Client: Which surface does this nanobody cover on its target, a PqqD family peptide modification chaperone from Niveispirillum sp. SYP-B3756?

Target: MFLLQTGAIMTITSETRISQASPPPLFSEVDDEVVMLDVISGCYYNLDPVGSDIWKRLQNVMSVGELCAALQRDYNADAETIQHDVIPWLDQMLERDLIIIIN

Starting nanobody: QVQLVESGGGLVQAGGSLRLSCAASGSISNIMQLGWYRQAPGKQRELVAAIILGGELVYADSVKGRFTISRDNAKNTVYLQMNSLKPGDTAVYYCNLVRIAGKRLEGYWGQGTQVTVSS

The predicted pose of the binder on its target:
Amino acid sequence: MFLLQTGAIMTITSETRISQASPPPLFSEVDDEVVMLDVISGCYYNLDPVGSDIWKRLQNVMSVGELCAALQRDYNADAETIQHDVIPWLDQMLERDLIIIIN
Amino acid sequence: QVQLVESGGGLVQAGGSLRLSCAASGSISNIMQLGWYRQAPGKQRELVAAIILGGELVYADSVKGRFTISRDNAKNTVYLQMNSLKPGDTAVYYCNLVRIAGKRLEGYWGQGTQVTVSS
């Protein structure tokens, strides 16, 4: 669902390629969850298990389509559910400069 | 429950030196970052120097070569040696500790110590 048609969705398609920011924020993993610290600003964040899984996959560049397909397989979930959960999460990560679009 | 107490600030002439200390007490484990930020009037708080997870040292470009961060693990104390001070270094300097507590980060800040560099 594209509730933010001109904002969040306009920059992301299934062919959009993304990865962790370079250099990435400082992060650590505790029991399948990632904690992150932006050393420059001093801001910090916690990711839930699914967000942490996505974060780790993005150590390598992936298209959004590839990411969603992998998640559908690994969580045995339908495409609509994955797309509805993942796209807004990617938008938040992009807005915070924690991940980047690769051209 | 962590407390941070800074000391060592003061008034110094340009070109001079100061050494800041930050003593940490309380539940200190799994430190992700221990370091120094500063805030001048009307400006946002900015990184000065930090020791991050793994022991790597991070410095702001404006202080590289002049400031040295170090740590005494036995005393849970971090130091900032500030040499060749400039009027632009005038700010309140805050000690910061970020630790991993369970599945969350916990950040702690000291009360700040004033450094004033006169021309």

Consultant: It covers the strands carrying target Leu26, Phe27, Val35, Leu37, Tyr44 and Asn46, along with the loop around Val39 and Ile40. All three CDRs take part, as do the nanobody's framework Tyr37 and Leu47, numbered sequentially along the chain. Every structure and outcome here is a computer prediction, not a measurement.

Client: What does the first step, L53T+V98F, do?

Consultant: It is expected to enhance affinity and becomes the best design so far. In CDR3, Val98 touches only target Leu37, while the larger Phe98 also reaches Gly42 and Tyr44. In CDR2, Leu53 grazes the target and Thr53 has no lasting contact. The added nonpolar coverage plausibly helps, though the changes aren't tested separately.

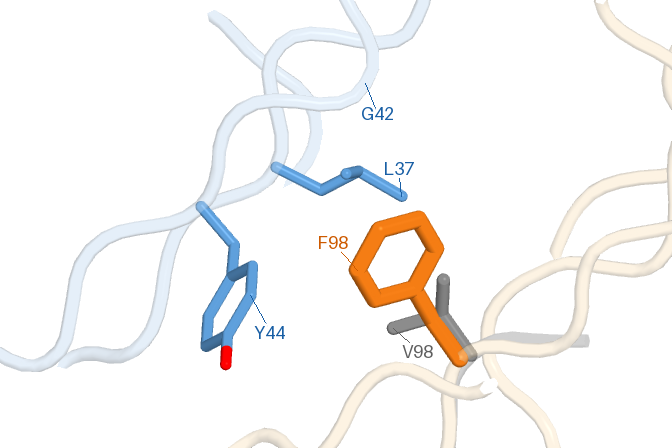
V98F beside target Leu37, Gly42 and Tyr44, with the old side chain gray, the new one orange and target residues blue. Throughout, dashed lines are the polar contacts of just the one model drawn; the discussion ignores those that don't recur across predictions.

Client: What about adding N96Y+R99Y?

Consultant: The predicted effect is strongly negative, so both are dropped. Neither Asn96 nor Arg99 in CDR3 holds a steady target contact, and the variant cannot be placed reliably. Lost contacts don't explain this; crowding by the new rings is a possibility.

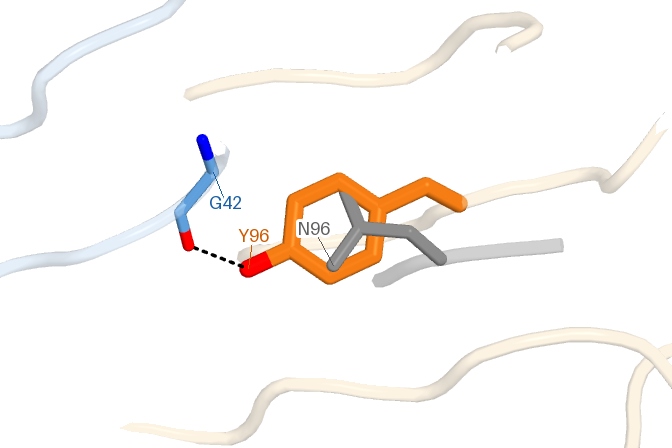
N96Y near target Gly42.

Client: And A50Y+I52S, in CDR2?

Consultant: That is expected to reduce affinity sharply, and its binding position is uncertain. Ile52 rests against target Leu26, and Ala50 just brushes Val39. Serine may give up nonpolar contact, while tyrosine may need too much room.

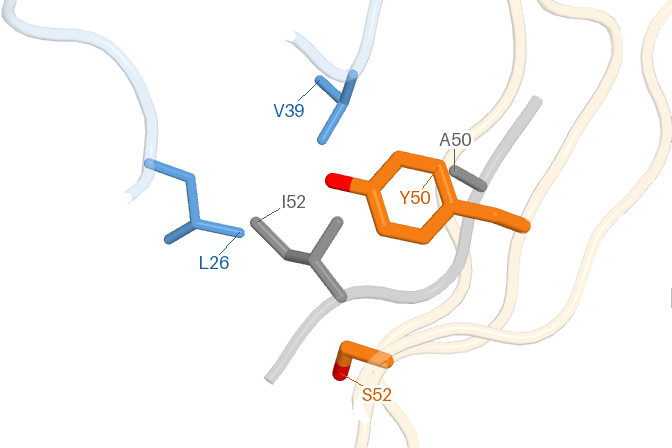
A50Y and I52S with target Leu26 and Val39.

Client: How does I100L+G102K fare?

Consultant: It is computed to be unfavorable. Leu100 keeps isoleucine's contact with target Val35 and adds Val30, while Lys102, like the glycine, only skims Val30. These CDR3 contacts don't account for the loss.

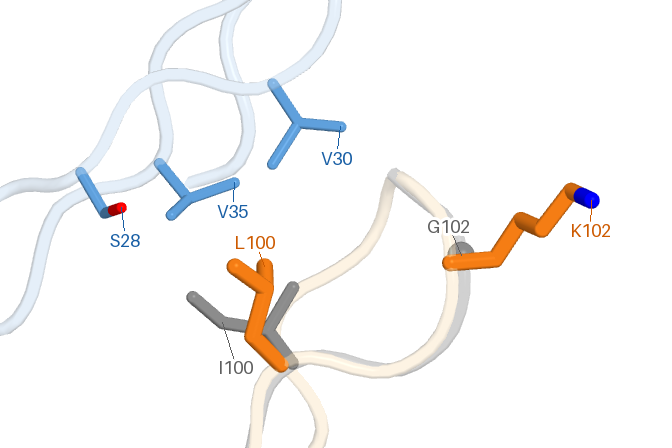
I100L and G102K near target Ser28, Val30 and Val35.

Client: What happens with Q33W+I52P?

Consultant: It is expected to hurt badly, and no dependable complex emerges. Gln33 in CDR1 lies against target Leu37, and Ile52 against Leu26. Tryptophan could overfill its space, or proline could distort CDR2.

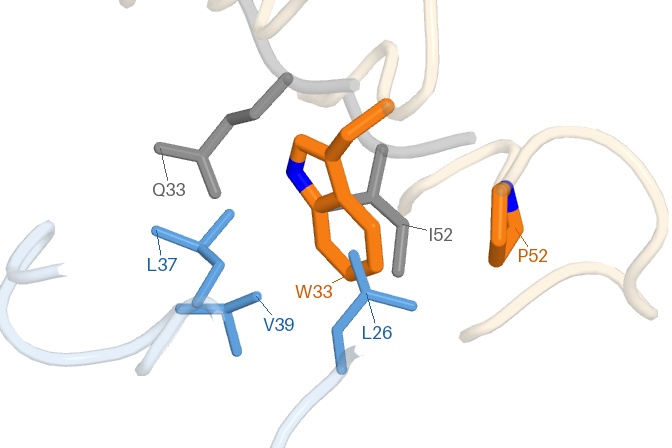
Q33W and I52P with target Leu26, Leu37 and Val39.

Client: What about N96Y+F98A?

Consultant: This is predicted to be beneficial and is now the best design so far. Unlike Asn96, Tyr96 sits against target Gly42 and hydrogen-bonds to its backbone. Ala98 keeps Leu37 but gives up Gly42 and Tyr44. The nanobody's Tyr37 also gains contact with target Ser41, though its Leu47 loses a backbone bond to Ile40. Tyr96 and Phe98 may compete for the space over Gly42, which would fit the earlier setback with N96Y.

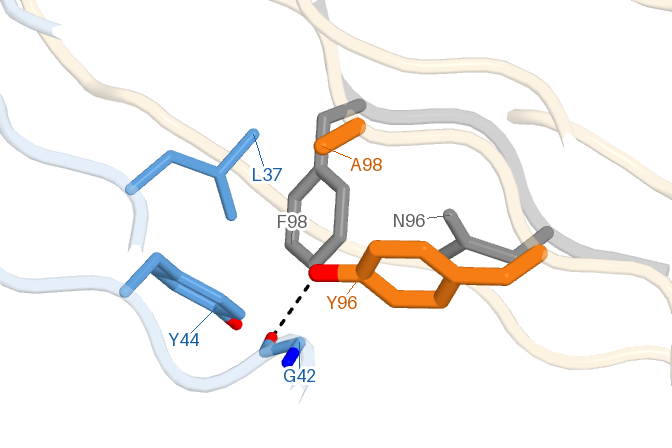
N96Y and F98A with target Leu37, Gly42 and Tyr44.

Client: From there, what does I52Y+G102L do?

Consultant: It is computed to be highly unfavorable, with no trustworthy placement. Ile52 now spans target Leu26 and Val39, where an aromatic ring may fit poorly. Gly102 hardly meets Val30, but leucine could restrict the CDR3 backbone.

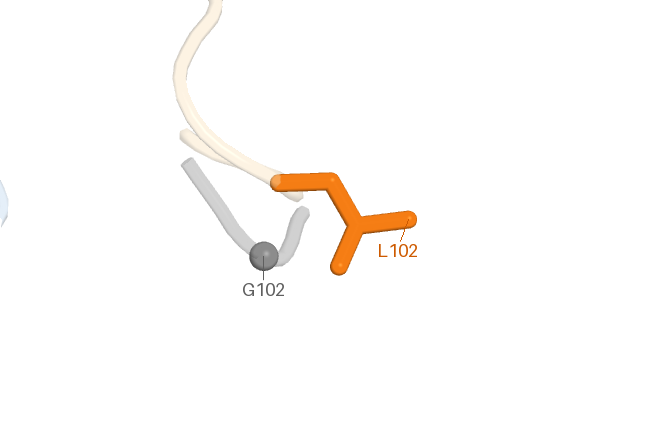
G102L laid onto the earlier design's pose, with no target residue close enough to draw.

Client: And A98P+K103R?

Consultant: Affinity is expected to drop steeply, and the arrangement is unresolved. Ala98 touches target Leu37; Lys103 in CDR3 touches Val30 and forms a salt bridge with Asp31. Arginine keeps the charge, so proline's backbone constraint is the likelier suspect, though unproven.

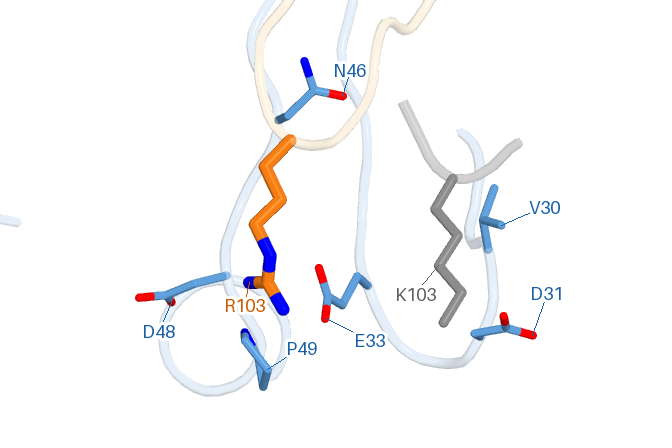
K103R laid onto the earlier design's pose, with target Val30, Asp31, Glu33, Asn46, Asp48 and Pro49.

Client: How about A98G+L105I?

Consultant: The predicted effect is very negative, without a credible binding position. Leu105 in CDR3 nestles among target Val35, Met36, Leu37 and Tyr44, and its backbone bonds to Asn46. Isoleucine branches closer to the backbone and may not fit, while Gly98 removes the methyl group facing Leu37.

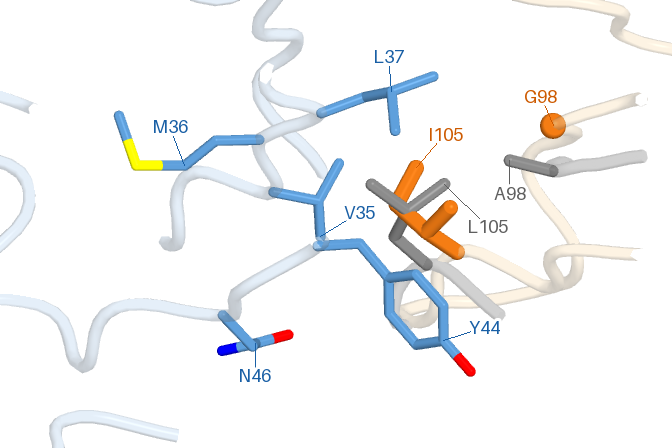
A98G and L105I with target Val35, Met36, Leu37, Tyr44 and Asn46.

Client: What does Y96L+R104L give?

Consultant: It is predicted to be strongly deleterious. Leu104 touches target Asn46 as arginine does, but Leu96 loses the Gly42 hydrogen bond and scarcely reaches that residue. The nanobody's Tyr37 also loses its own Gly42 bond and its Ser41 contact, and Ala98 leaves target Leu37. Tyr96 seems to support its neighbors.

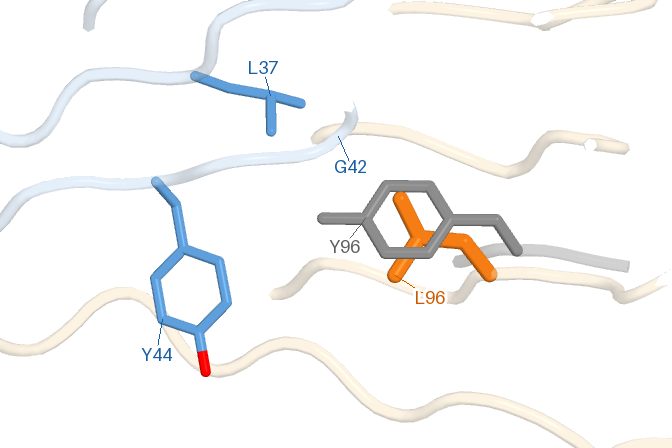
Y96L with target Leu37, Gly42 and Tyr44.

Client: And Y96F+G107N?

Consultant: That is expected to hurt greatly, leaving the complex ill defined. Phenylalanine lacks the hydroxyl that lets Tyr96 bond to target Gly42. Gly107 in CDR3 lightly touches target Tyr44, where an added side chain may be cramped.

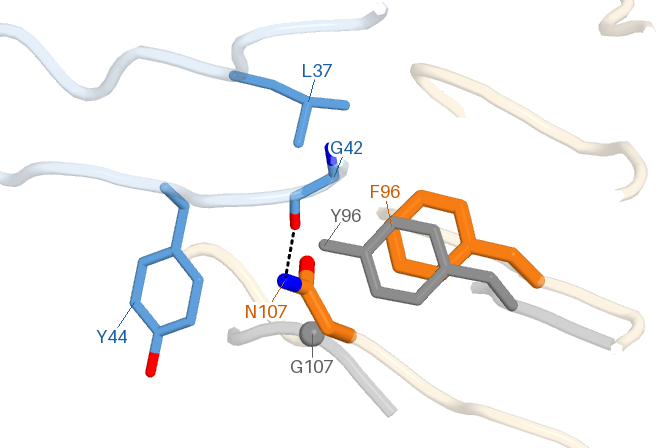
Y96F and G107N with target Leu37, Gly42 and Tyr44.

Client: What about two acidic residues, R104D+L105E?

Consultant: They are expected to reduce affinity severely, and the placement is doubtful. Arg104 lies against target Asn46, and Leu105 in the nonpolar patch around Val35 and Leu37. Burying glutamate there would probably be costly, and this part of the target is already acidic.

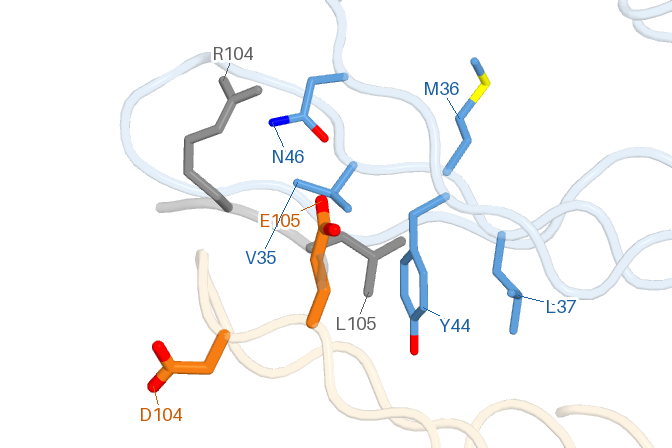
R104D and L105E with target Val35, Met36, Leu37, Tyr44 and Asn46.

Client: How does A98I+R104F come out?

Consultant: It is computed to be very unfavorable, with no reliable fit. The originals touch target Leu37 and Asn46, respectively. Larger side chains work at 98 alongside Asn96, so isoleucine may be crowding Tyr96; phenylalanine may also suit polar Asn46 poorly.

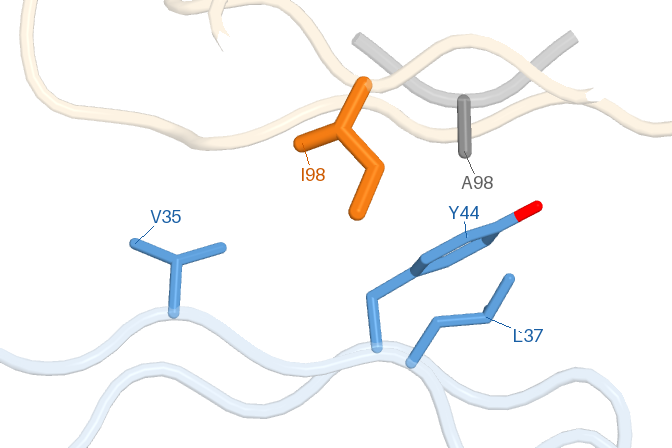
A98I with target Val35, Leu37 and Tyr44.

Client: And I52E+Y96V?

Consultant: The predicted effect is heavily negative, and the binding mode is unclear. Glutamate brings charge to where Ile52 meets target Leu26 and Val39, and valine cannot supply Tyr96's bond to Gly42. Either could be responsible.

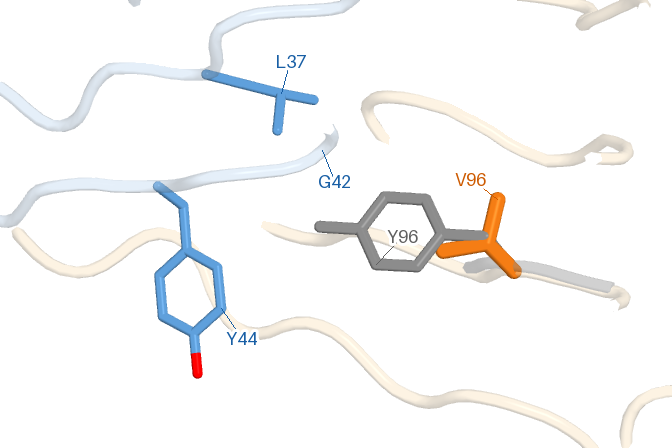
Y96V laid onto the earlier design's pose, with target Leu37, Gly42 and Tyr44.

Client: What does G55D+R99Y do?

Consultant: It is expected to help, and both changes join the best design so far. Neither 55 in CDR2 nor 99 in CDR3 steadily touches the target, before or after, and Lys103 lies less snugly against target Asp31, so contacts don't explain the gain. Loop shape might. With both tyrosines now accepted, their earlier failure probably depends on Phe98.

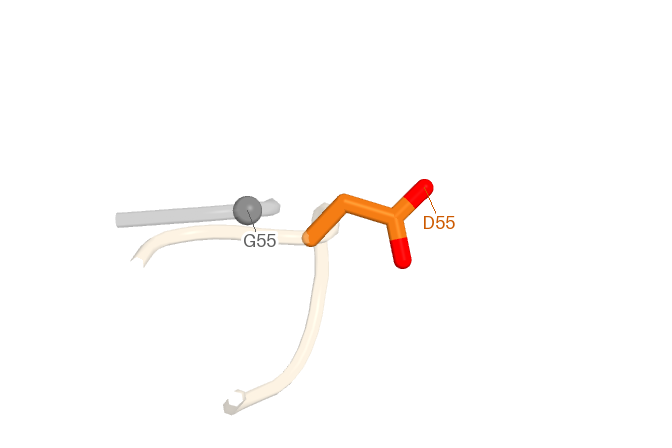
G55D, with no target residue close enough to draw.

Client: On that design, what about A98I+G107W?

Consultant: It is predicted to be highly deleterious, and no convincing complex forms. Ala98 touches target Leu37, and Gly107's backbone hydrogen-bonds to Tyr44. That close approach probably leaves little room for tryptophan, and Ile98 again adds bulk near Tyr96.

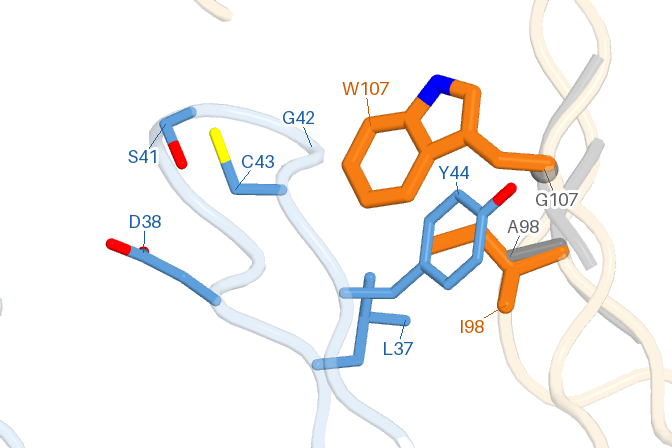
A98I and G107W laid onto the earlier design's pose, with target Leu37, Asp38, Ser41, Gly42, Cys43 and Tyr44.

Client: And Y96F+G107K?

Consultant: A large loss of affinity is expected, with the orientation uncertain. Phe96 cannot make the hydroxyl bond to target Gly42, and Lys107 may disturb the backbone bond to Tyr44. Their shares can't be separated.

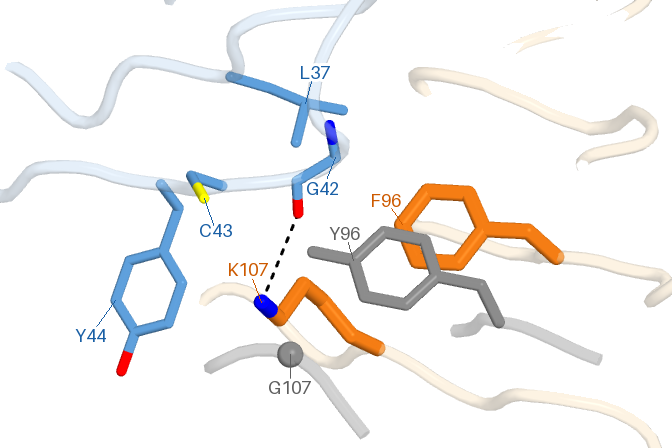
Y96F and G107K with target Leu37, Gly42, Cys43 and Tyr44.

Client: How does Y96L+G102L do?

Consultant: It is computed to be markedly unfavorable. Leu102 loses glycine's faint contact with target Val30. Both Gly42 hydrogen bonds, from nanobody positions 96 and 37, disappear again, as does Ala98's contact with target Leu37. The nanobody's Tyr37 and Trp109 now lean against Gly42, apparently without compensating.

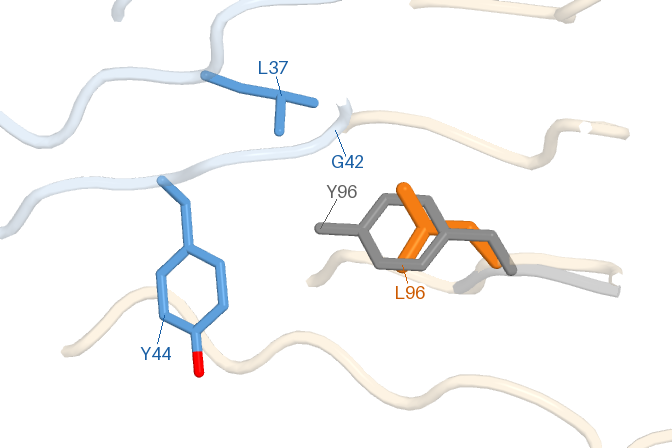
Y96L beside target Leu37, Gly42 and Tyr44.

Client: What about I52V+Y96R?

Consultant: This is expected to hurt, though less than the other steps replacing Tyr96. Val52 still touches target Leu26 and Val39. Arg96 keeps a hydrogen bond to Gly42 but not the ring's close contact, and the nanobody's Tyr37 loses its Gly42 bond and Ser41 contact. Retaining a donor at 96 may soften the loss.

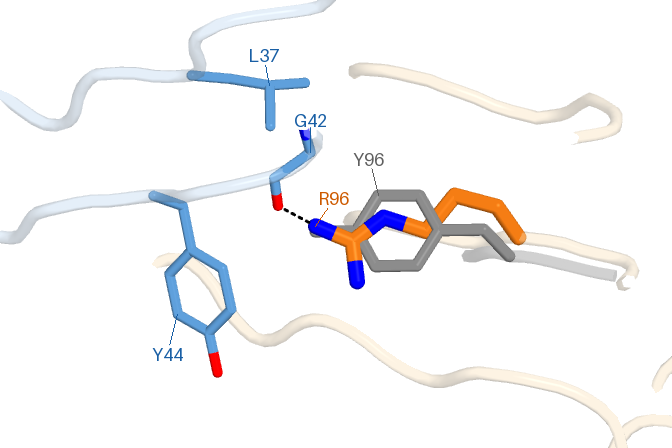
Y96R with target Leu37, Gly42 and Tyr44.

Client: Which design is best overall?

Consultant: The one carrying L53T+G55D+N96Y+V98A+R99Y. Its predicted binding is much better than the starting nanobody's, with moderate confidence in the interface.

Final nanobody: QVQLVESGGGLVQAGGSLRLSCAASGSISNIMQLGWYRQAPGKQRELVAAIITGDELVYADSVKGRFTISRDNAKNTVYLQMNSLKPGDTAVYYCYLAYIAGKRLEGYWGQGTQVTVSS

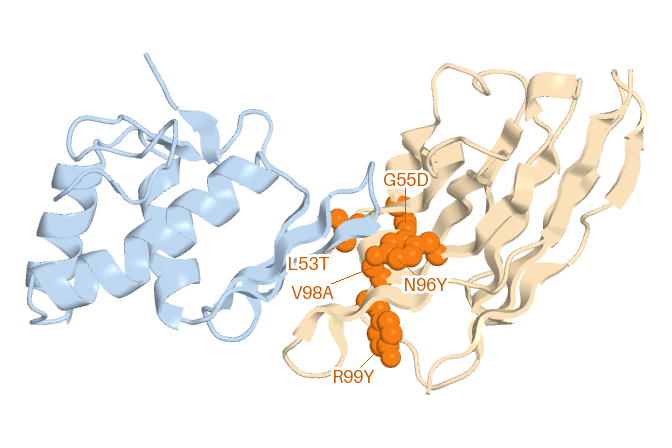
The final complex, with the target pale blue, the binder pale orange and side chains that differ from the start as orange spheres.

Client: So what does this target want from a binder?

Consultant: The predictions favor nonpolar cover for its strands and hydrogen bonds to its exposed backbone. On the nanobody, that means leucine at 105 over target Val35, Leu37 and Tyr44, and aliphatic Ile52 against Leu26 and Val39. Met32, Leu47 and Ile100 extend that cover. Tyr96 and framework Tyr37 supply hydroxyls to the backbone around target Gly42, with a small alanine at 98 alongside. Glycine at 107 lets the main chain bond to target Tyr44, Arg104 meets Asn46, and Lys103 offers a positive charge to Asp31.

They disfavor losing the hydrogen-bonding ring at 96, combining it with bulk at 98, adding a side chain at 107, and putting charge or proline into the nonpolar contacts. Because every step pairs two changes, these preferences for single positions remain inferences.